Designing a minibinder against an acyl CoA binding domain protein

The target is an acyl CoA binding protein-domain-containing protein from Tremellomycetes.

Target sequence: MSNTQAQFDKAVEIVGKLPPDGPAKPTTEDQLKFYAHFKQAKNGDCTGAAPGMFDFKGKAKYNAWKELEGMSKEDAMSIYVVLLRDMLKKFDDDEASKKFLAELEGASQKQWNSSMKAADGTQAAGQ

Starting binder sequence: SMSEAQQKLIVIFVEAIYAGSGYIKAFEKAADKLGDRYDELLELAKTIREDDLSDEEILEKMMNFLAQFSEEELEEMYKKLQ

Backbone model:
Amino acid sequence: MSNTQAQFDKAVEIVGKLPPDGPAKPTTEDQLKFYAHFKQAKNGDCTGAAPGMFDFKGKAKYNAWKELEGMSKEDAMSIYVVLLRDMLKKFDDDEASKKFLAELEGASQKQWNSSMKAADGTQAAGQ
Amino acid sequence: SMSEAQQKLIVIFVEAIYAGSGYIKAFEKAADKLGDRYDELLELAKTIREDDLSDEEILEKMMNFLAQFSEEELEEMYKKLQ
């Protein structure tokens, strides 16, 4: 499992655990960015027909994902993590957000330490 | 009973609202035709982005907003947004 994949999996888990009544709520723009990068990371490029004329929310999701056409799955994963990190940092006085940010950074540190333990004077592949 | 201009403008405005922070720049292209209603459109955009509205509620609010303009004004707004 790549370092990017591990970070992405943790980020998706954290987004699902965000308290619905907490201060760290994604804006509509954040929600569309998370959706689009998740779809690009899982499925690759958006395919199929655009939704109907007045399916506004469906079109917003479709358009947000379509804008990522050509982005690699790994890049979409990396950006998803950055989006979550940036959002959580905005609420650094909120205890849940600080805990989630530490969890996100801890996943990166564990992956790094694991890679470096194998090093014998050479750079670990996961750098 | 929506005119073609109303339908096109609803689609253009709502798509701009959901495309991110750029909708203000899109609305500015039609600001002289929006006139006194420009701030009303900005508040409507905020409502659409921040409230949990259904697509039907969004359509109704956009139709009510655009009903304040003549067909000629709607056609001119559409031209400016092309």

Every structure and binding outcome here is a computational estimate, and none has been measured.

Round 1. Q: In the binder's first helix, I10 rests on target F56, V11 meets target M53, E15 forms a salt bridge with target K59, and Y18 lies against target T28, L32, F56 and A60. What do I10A, V11M, E15D and Y18F do together? A: Predicted binding is much weaker than for the starting design, which remains the parent sequence. No reliable complex emerges. Shortening I10 may uncover target F56, but any of the four substitutions could be responsible.

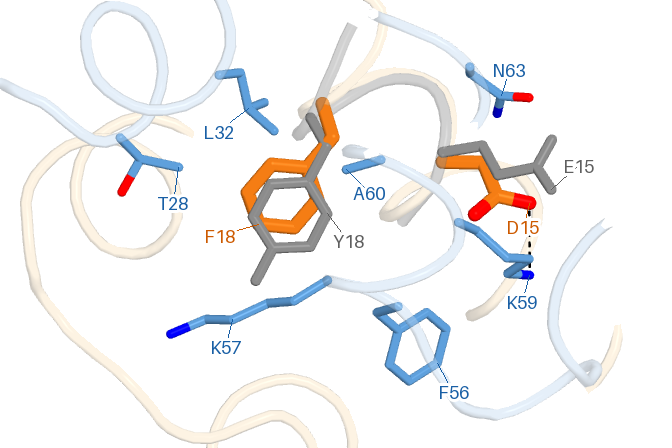
Binder Y18F and E15D near target T28, L32, F56, K59 and A60, with old side chains in gray, new ones in orange and target residues in blue. In every panel, a dashed line is a polar contact in that particular model; the text counts only contacts that most of the models share.

Round 2. Q: Binder I10 and I58 reach target F56 from the first and fourth helices. How does the design respond to I10L with I58F? A: It has far weaker predicted binding, and its placement on the target becomes uncertain. Both replacements are hydrophobic, which suggests that shape matters around this ring as well as greasiness.

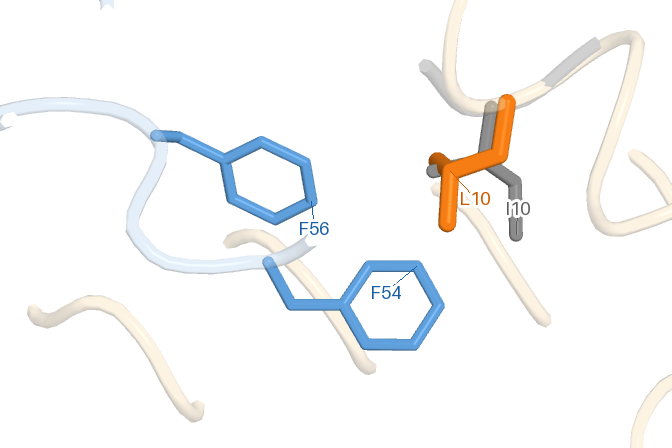
Binder I10L, overlaid on the parent's pose, beside target F54 and F56.

Round 3. Q: Binder I10, V11 and E15 contact target F56, M53 and K59 respectively, while binder S21 only grazes target E29. What follows from I10A, V11Y, E15L and S21Y? A: Much weaker predicted binding follows, with no dependable structure to inspect. I10A is shared with round 1 and is a suspect, though the bulky tyrosines could also interfere.

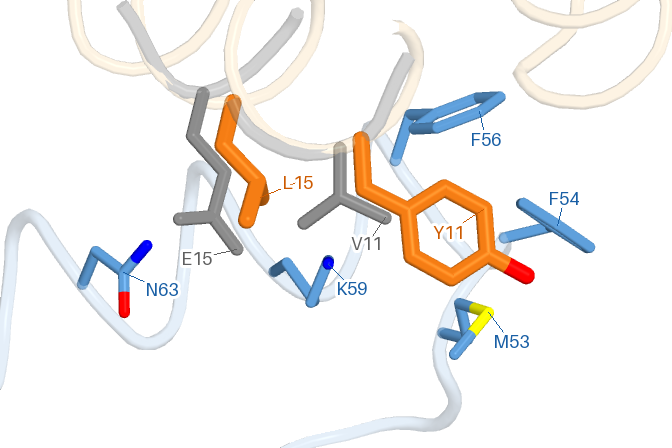
Binder V11Y and E15L, overlaid on the parent's pose, near target M53, F54, F56 and K59.

Round 4. Q: Binder I58 sits against target F56. Does I58L, which merely moves a branch in the side chain, make a difference? A: Yes, predicted binding is far weaker. The binder no longer docks convincingly, so contacts cannot explain the loss. The position seems sensitive to shape even when size is unchanged.

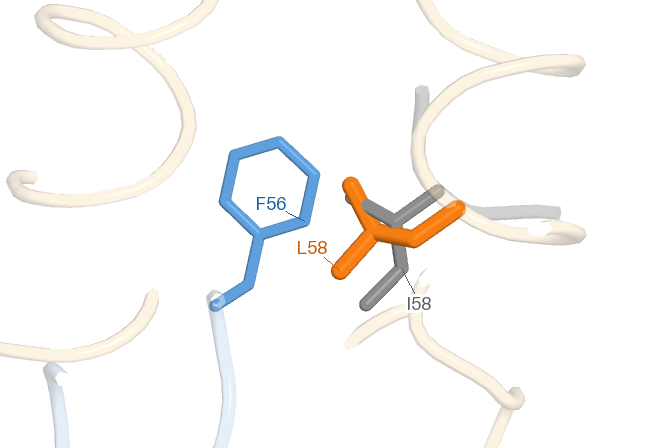
Binder I58L next to target F56.

Round 5. Q: In the binder's fourth helix, L59 touches target F54 and F56, while A67 has no lasting contact. What happens with L59G and A67S? A: The pair leaves predicted binding much weaker and the complex unresolved. Glycine removes the side chain that meets both rings and tends to loosen helices, making it the likelier cause, although it is not tested alone.

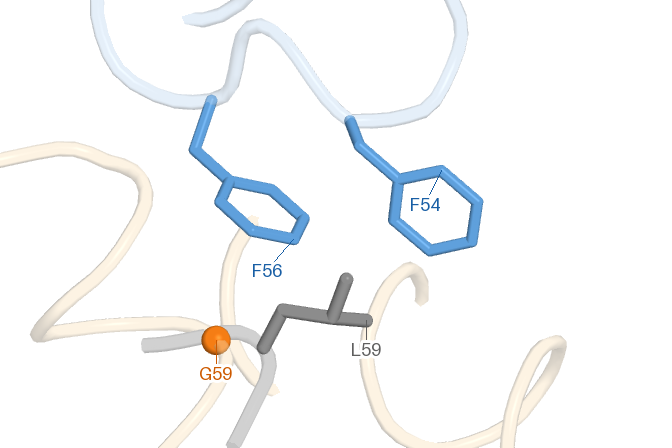
Binder L59G beside target F54 and F56.

Round 6. Q: Binder D55 lies against target D55 and F56 and hydrogen bonds to the backbone of target F56 and K57, so two negative charges sit close together. How does the neutral, longer side chain of D55Q fare? A: Predicted binding is weaker. The glutamine shifts to target F54, touching it and bonding to its backbone. Losing the original backbone bonds probably costs more than relieving the repulsion gains.

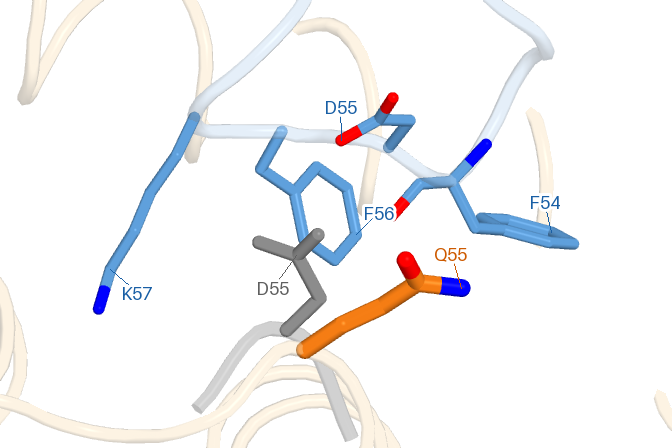
Binder D55Q with target F54, D55, F56 and K57.

Round 7. Q: Binder E15 pairs with target K59, Y18 spans target T28, L32, F56 and A60, S21 brushes target E29, and D55 holds the target backbone beside a like charge. What comes of E15V, Y18L, S21K and D55N? A: Predicted binding is stronger, and all four enter the parent sequence. Binder N55 keeps the backbone bonds to target F56 and K57 and adds a hydrogen bond to target D55. Binder V15 and V11 lean on target K59, L18 meets target F56 and K57, and K21 hardly reaches the target. Removing the charge at position 55 while keeping its length plausibly helps, but the credit cannot be divided.

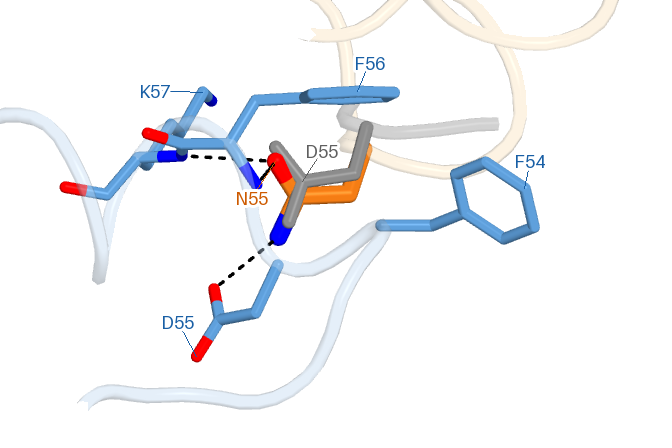
Binder D55N with target F54, D55, F56 and K57.

Round 8. Q: Binder V11 contacts target M53, F54 and K59, R49 makes a backbone hydrogen bond with target T28 and a salt bridge with E29, N55 bonds to target D55, F56 and K57, and I58 touches target F56. What about V11I, R49M, N55H and I58M? A: This set gives far weaker predicted binding and no trustworthy pose. Disturbing the polar contacts of binder R49 or N55 could explain it, though no substitution is isolated.

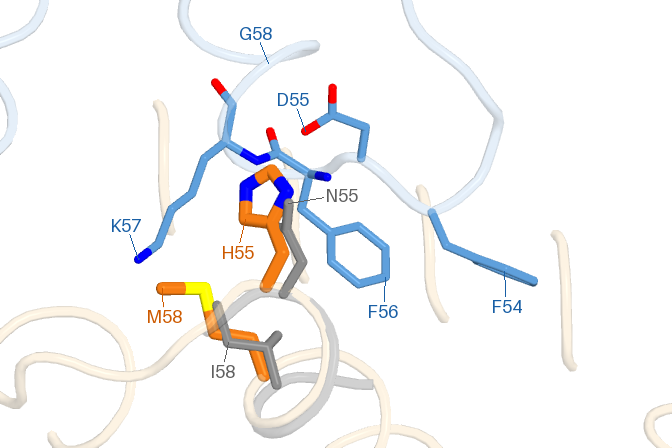
Binder N55H and I58M, overlaid on the parent's pose, near target D55, F56 and K57.

Round 9. Q: Binder A19 just skims target E29 and L32, and binder N55 bonds to target D55 and the adjoining backbone. Where do A19Y and N55H lead? A: They lead to much weaker predicted binding, without a settled complex. Histidine again accompanies a loss, perhaps because its ring cannot reproduce asparagine's bonds, but the tyrosine may contribute.

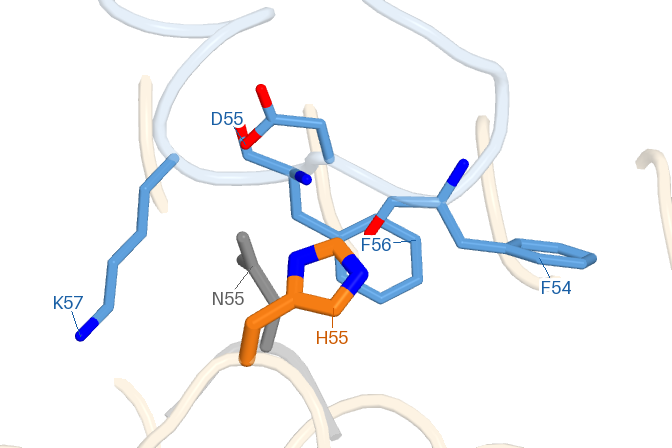
Binder N55H, overlaid on the parent's pose, beside target F54, D55, F56 and K57.

Round 10. Q: Binder K21 grazes target E29 and E67, and R49 engages target T28 and E29. In a binder loop, D52 forms a salt bridge and L53 a backbone hydrogen bond with target K57. What do K21G, R49L, D52L and L53V bring? A: Predicted binding becomes far weaker, and the docking is unreliable. Leucine can sustain neither salt bridge, which is one possible cause, and glycine may also unsettle the binder's second helix.

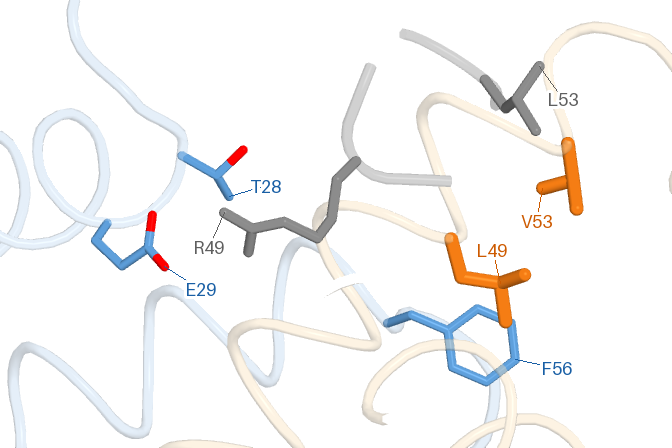
Binder R49L and L53V, overlaid on the parent's pose, near target T28, E29 and F56.

Round 11. Q: Binder A19 scarcely reaches target E29 and L32. What does A19M do alone? A: It makes predicted binding stronger and joins the parent sequence. The methionine lies across A60, N63 and A64 on a target helix. Its flexible chain likely covers surface that alanine cannot reach and that a rigid tyrosine may fit poorly.

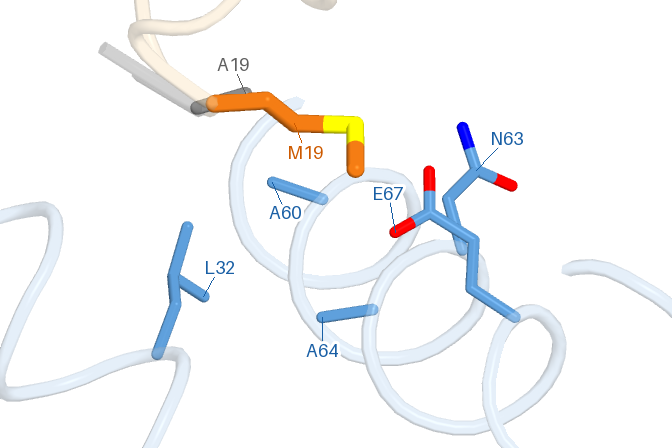
Binder A19M among target L32, A60, N63 and A64.

Round 12. Q: Binder V11 touches target M53, F54 and K59, and binder L59 touches target F54 and F56. What if both turn polar, through V11S and L59K? A: Predicted binding is about the same, so neither is kept. Binder S11 hydrogen bonds to target K59 and the backbone of target M53, while the new lysine still meets both rings, presumably through its hydrocarbon stem. Binder M19 gains target L32 and binder Q7 loses target M53, so gains and losses may cancel.

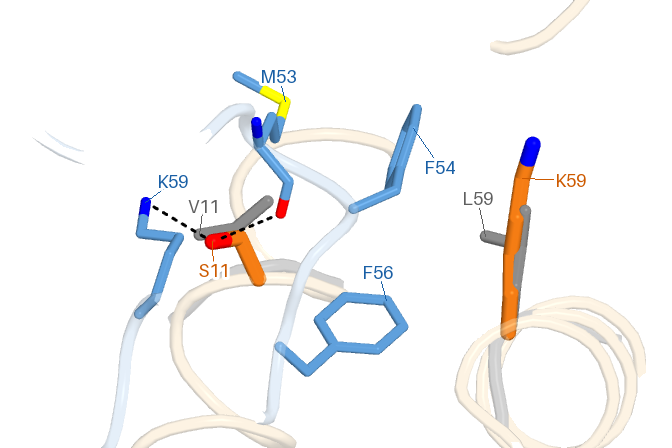
Binder V11S and L59K with target M53, F54, F56 and K59.

Round 13. Q: Binder I10 presses on target F56. How does an aromatic partner, I10F, compare? A: Predicted binding is much weaker. Binder F10 still touches target F56 and M19 gains target L32, but binder Q7 loses target F54. The larger ring may shift the helix, although these contacts hardly explain so large a drop.

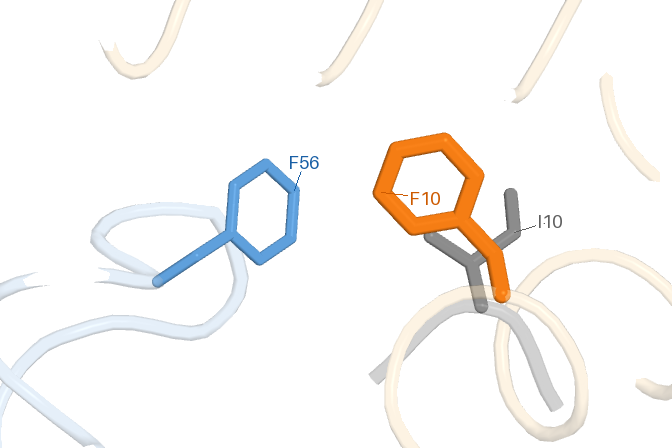
Binder I10F beside target F56.

Round 14. Q: Binder V15 lies along target K59. What results when V15D offers that lysine an opposite charge? A: The result is weaker predicted binding. A salt bridge does form, but binder V11 loses its contact with target K59. Nonpolar contact may be worth more here than a charge pair that must shed water.

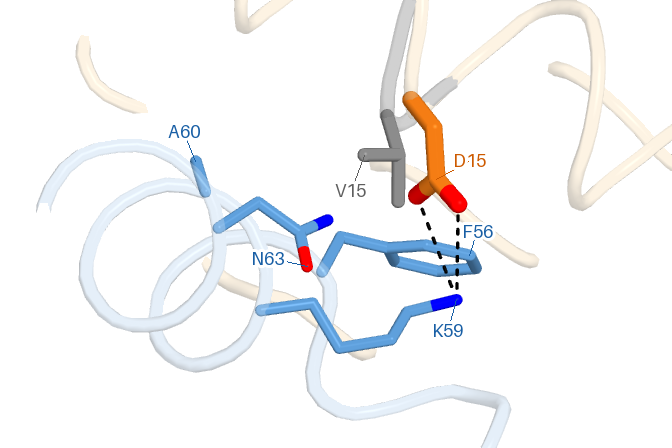
Binder V15D near target F56, K59, A60 and N63.

Round 15. Q: Binder Q7 rests on target M53 and F54. What is the effect of shortening it with Q7S? A: Predicted binding is essentially unchanged, and the parent sequence keeps Q7. Serine only brushes those residues, while binder M19 picks up target L32. The glutamine's contacts appear to contribute little.

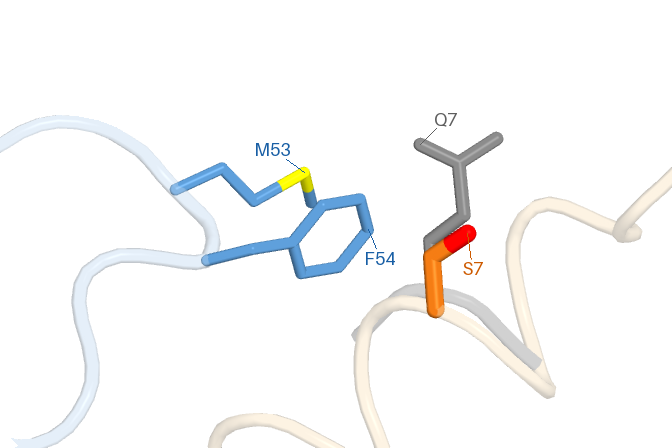
Binder Q7S beside target M53 and F54.

Round 16. Q: Binder V11 meets target M53, F54 and K59, and binder I58 meets target F56. How do V11S and I58M behave as a pair? A: Together they give stronger predicted binding, and both are carried forward. Binder S11 bonds to the backbone of target M53, and M58 reaches target K57 as well as F56. Binder V15 also gains target F56, and Y23 hydrogen bonds to target E67. Methionine may adapt where leucine's branch cannot, but neither substitution is tested alone.

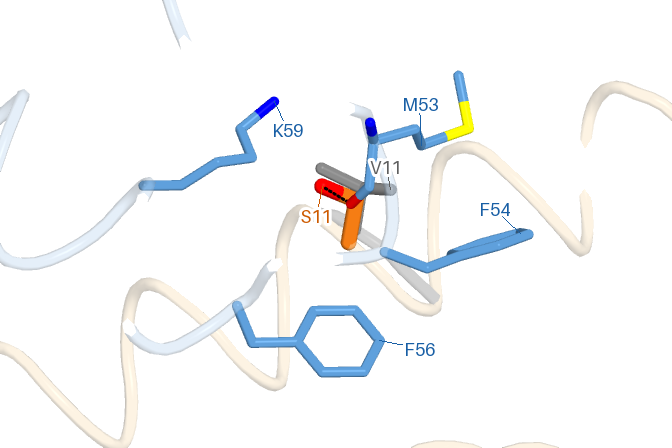
Binder V11S with target M53, F54, F56 and K59.

Round 17. Q: Binder N55 hydrogen bonds to target D55 and the backbone of target F56 and K57. What does N55F do? A: Predicted binding turns far weaker, and no credible complex forms. Phenylalanine's side chain can make none of those bonds and is probably too bulky as well.

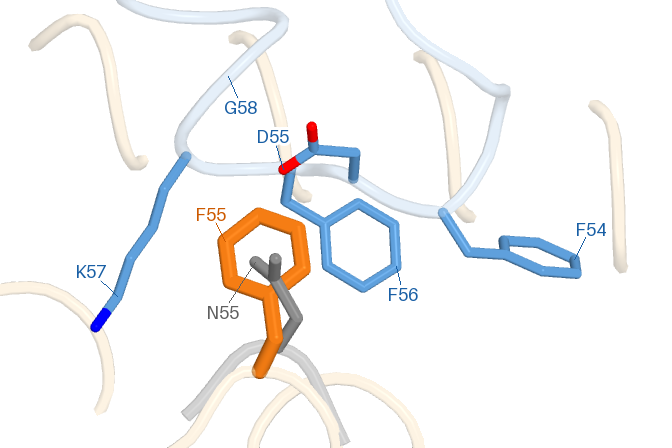
Binder N55F, overlaid on the parent's pose, near target D55, F56 and K57.

Round 18. Q: Binder S11 bonds to the backbone of target M53. How does S11M fare? A: Predicted binding comes out weaker. Methionine touches target M53, F54 and F56 but gives up the backbone bond. Target E67 also loses its hydrogen bond to binder Y23 and pairs with binder K21. A small polar residue seems to suit position 11 better than added bulk.

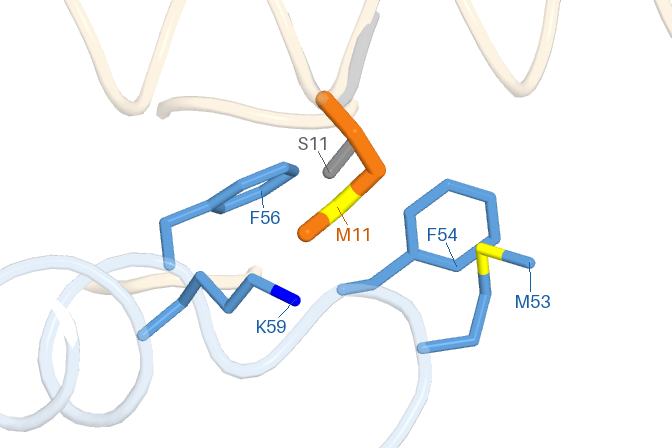
Binder S11M with target M53, F54, F56 and K59.

Round 19. Q: Y23, in the binder's second helix, lies against target E67 and hydrogen bonds to it. What changes with Y23R? A: Predicted binding stays about level, so Y23 remains. Arginine forms a salt bridge with target E67, apparently an even trade for the tyrosine's contacts.

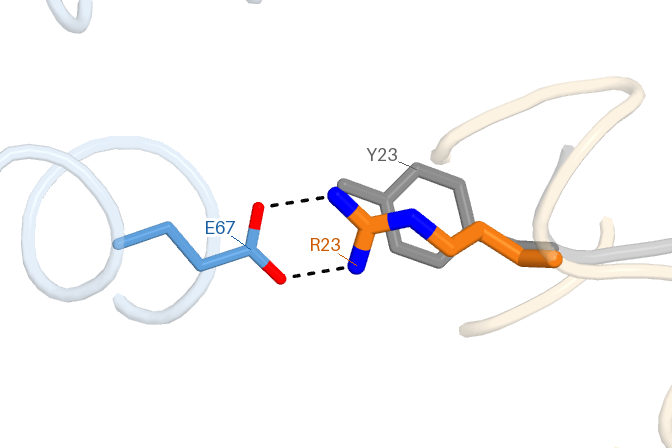
Binder Y23R next to target E67.

The best design is the one from round 16, carrying V11S, E15V, Y18L, A19M, S21K, D55N and I58M. Its interface is modelled with confidence, and its predicted binding is far stronger than that of the starting design.

Final binder sequence: SMSEAQQKLISIFVVAILMGKGYIKAFEKAADKLGDRYDELLELAKTIREDDLSNEEMLEKMMNFLAQFSEEELEEMYKKLQ

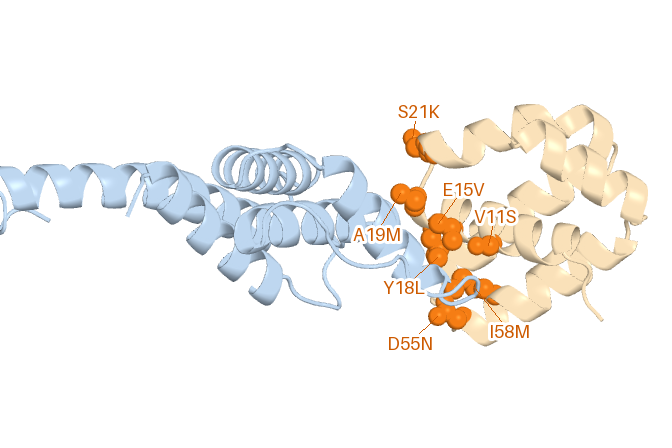
The whole final complex, with the target in pale blue, the binder in pale orange and side chains that differ from the start as orange spheres.

The predictions favor a closely fitted, nonaromatic hydrophobic surface around target F56, supplied by binder I10, V14, V15, L18, M58 and L59, with binder M2, Q7 and L59 covering target F54. They also favor a long, flexible side chain at binder position 19, reaching target A60, N63 and A64.

Among polar contacts, the best model has a short, neutral asparagine at binder position 55, bonding to target D55 and the backbone of F56 and K57, and a serine at 11, bonding to the backbone of target M53. It retains binder R49 against target T28, and D52 and L53 against target K57. Binder position 7 tolerates serine, and 23 tolerates arginine.

In the binder, the predictions argue against phenylalanine at 10, leucine at 58, longer or ring-bearing side chains at 55, methionine at 11 and aspartate at 15. As the last two show, extra contact or a new salt bridge can still come with weaker predicted binding.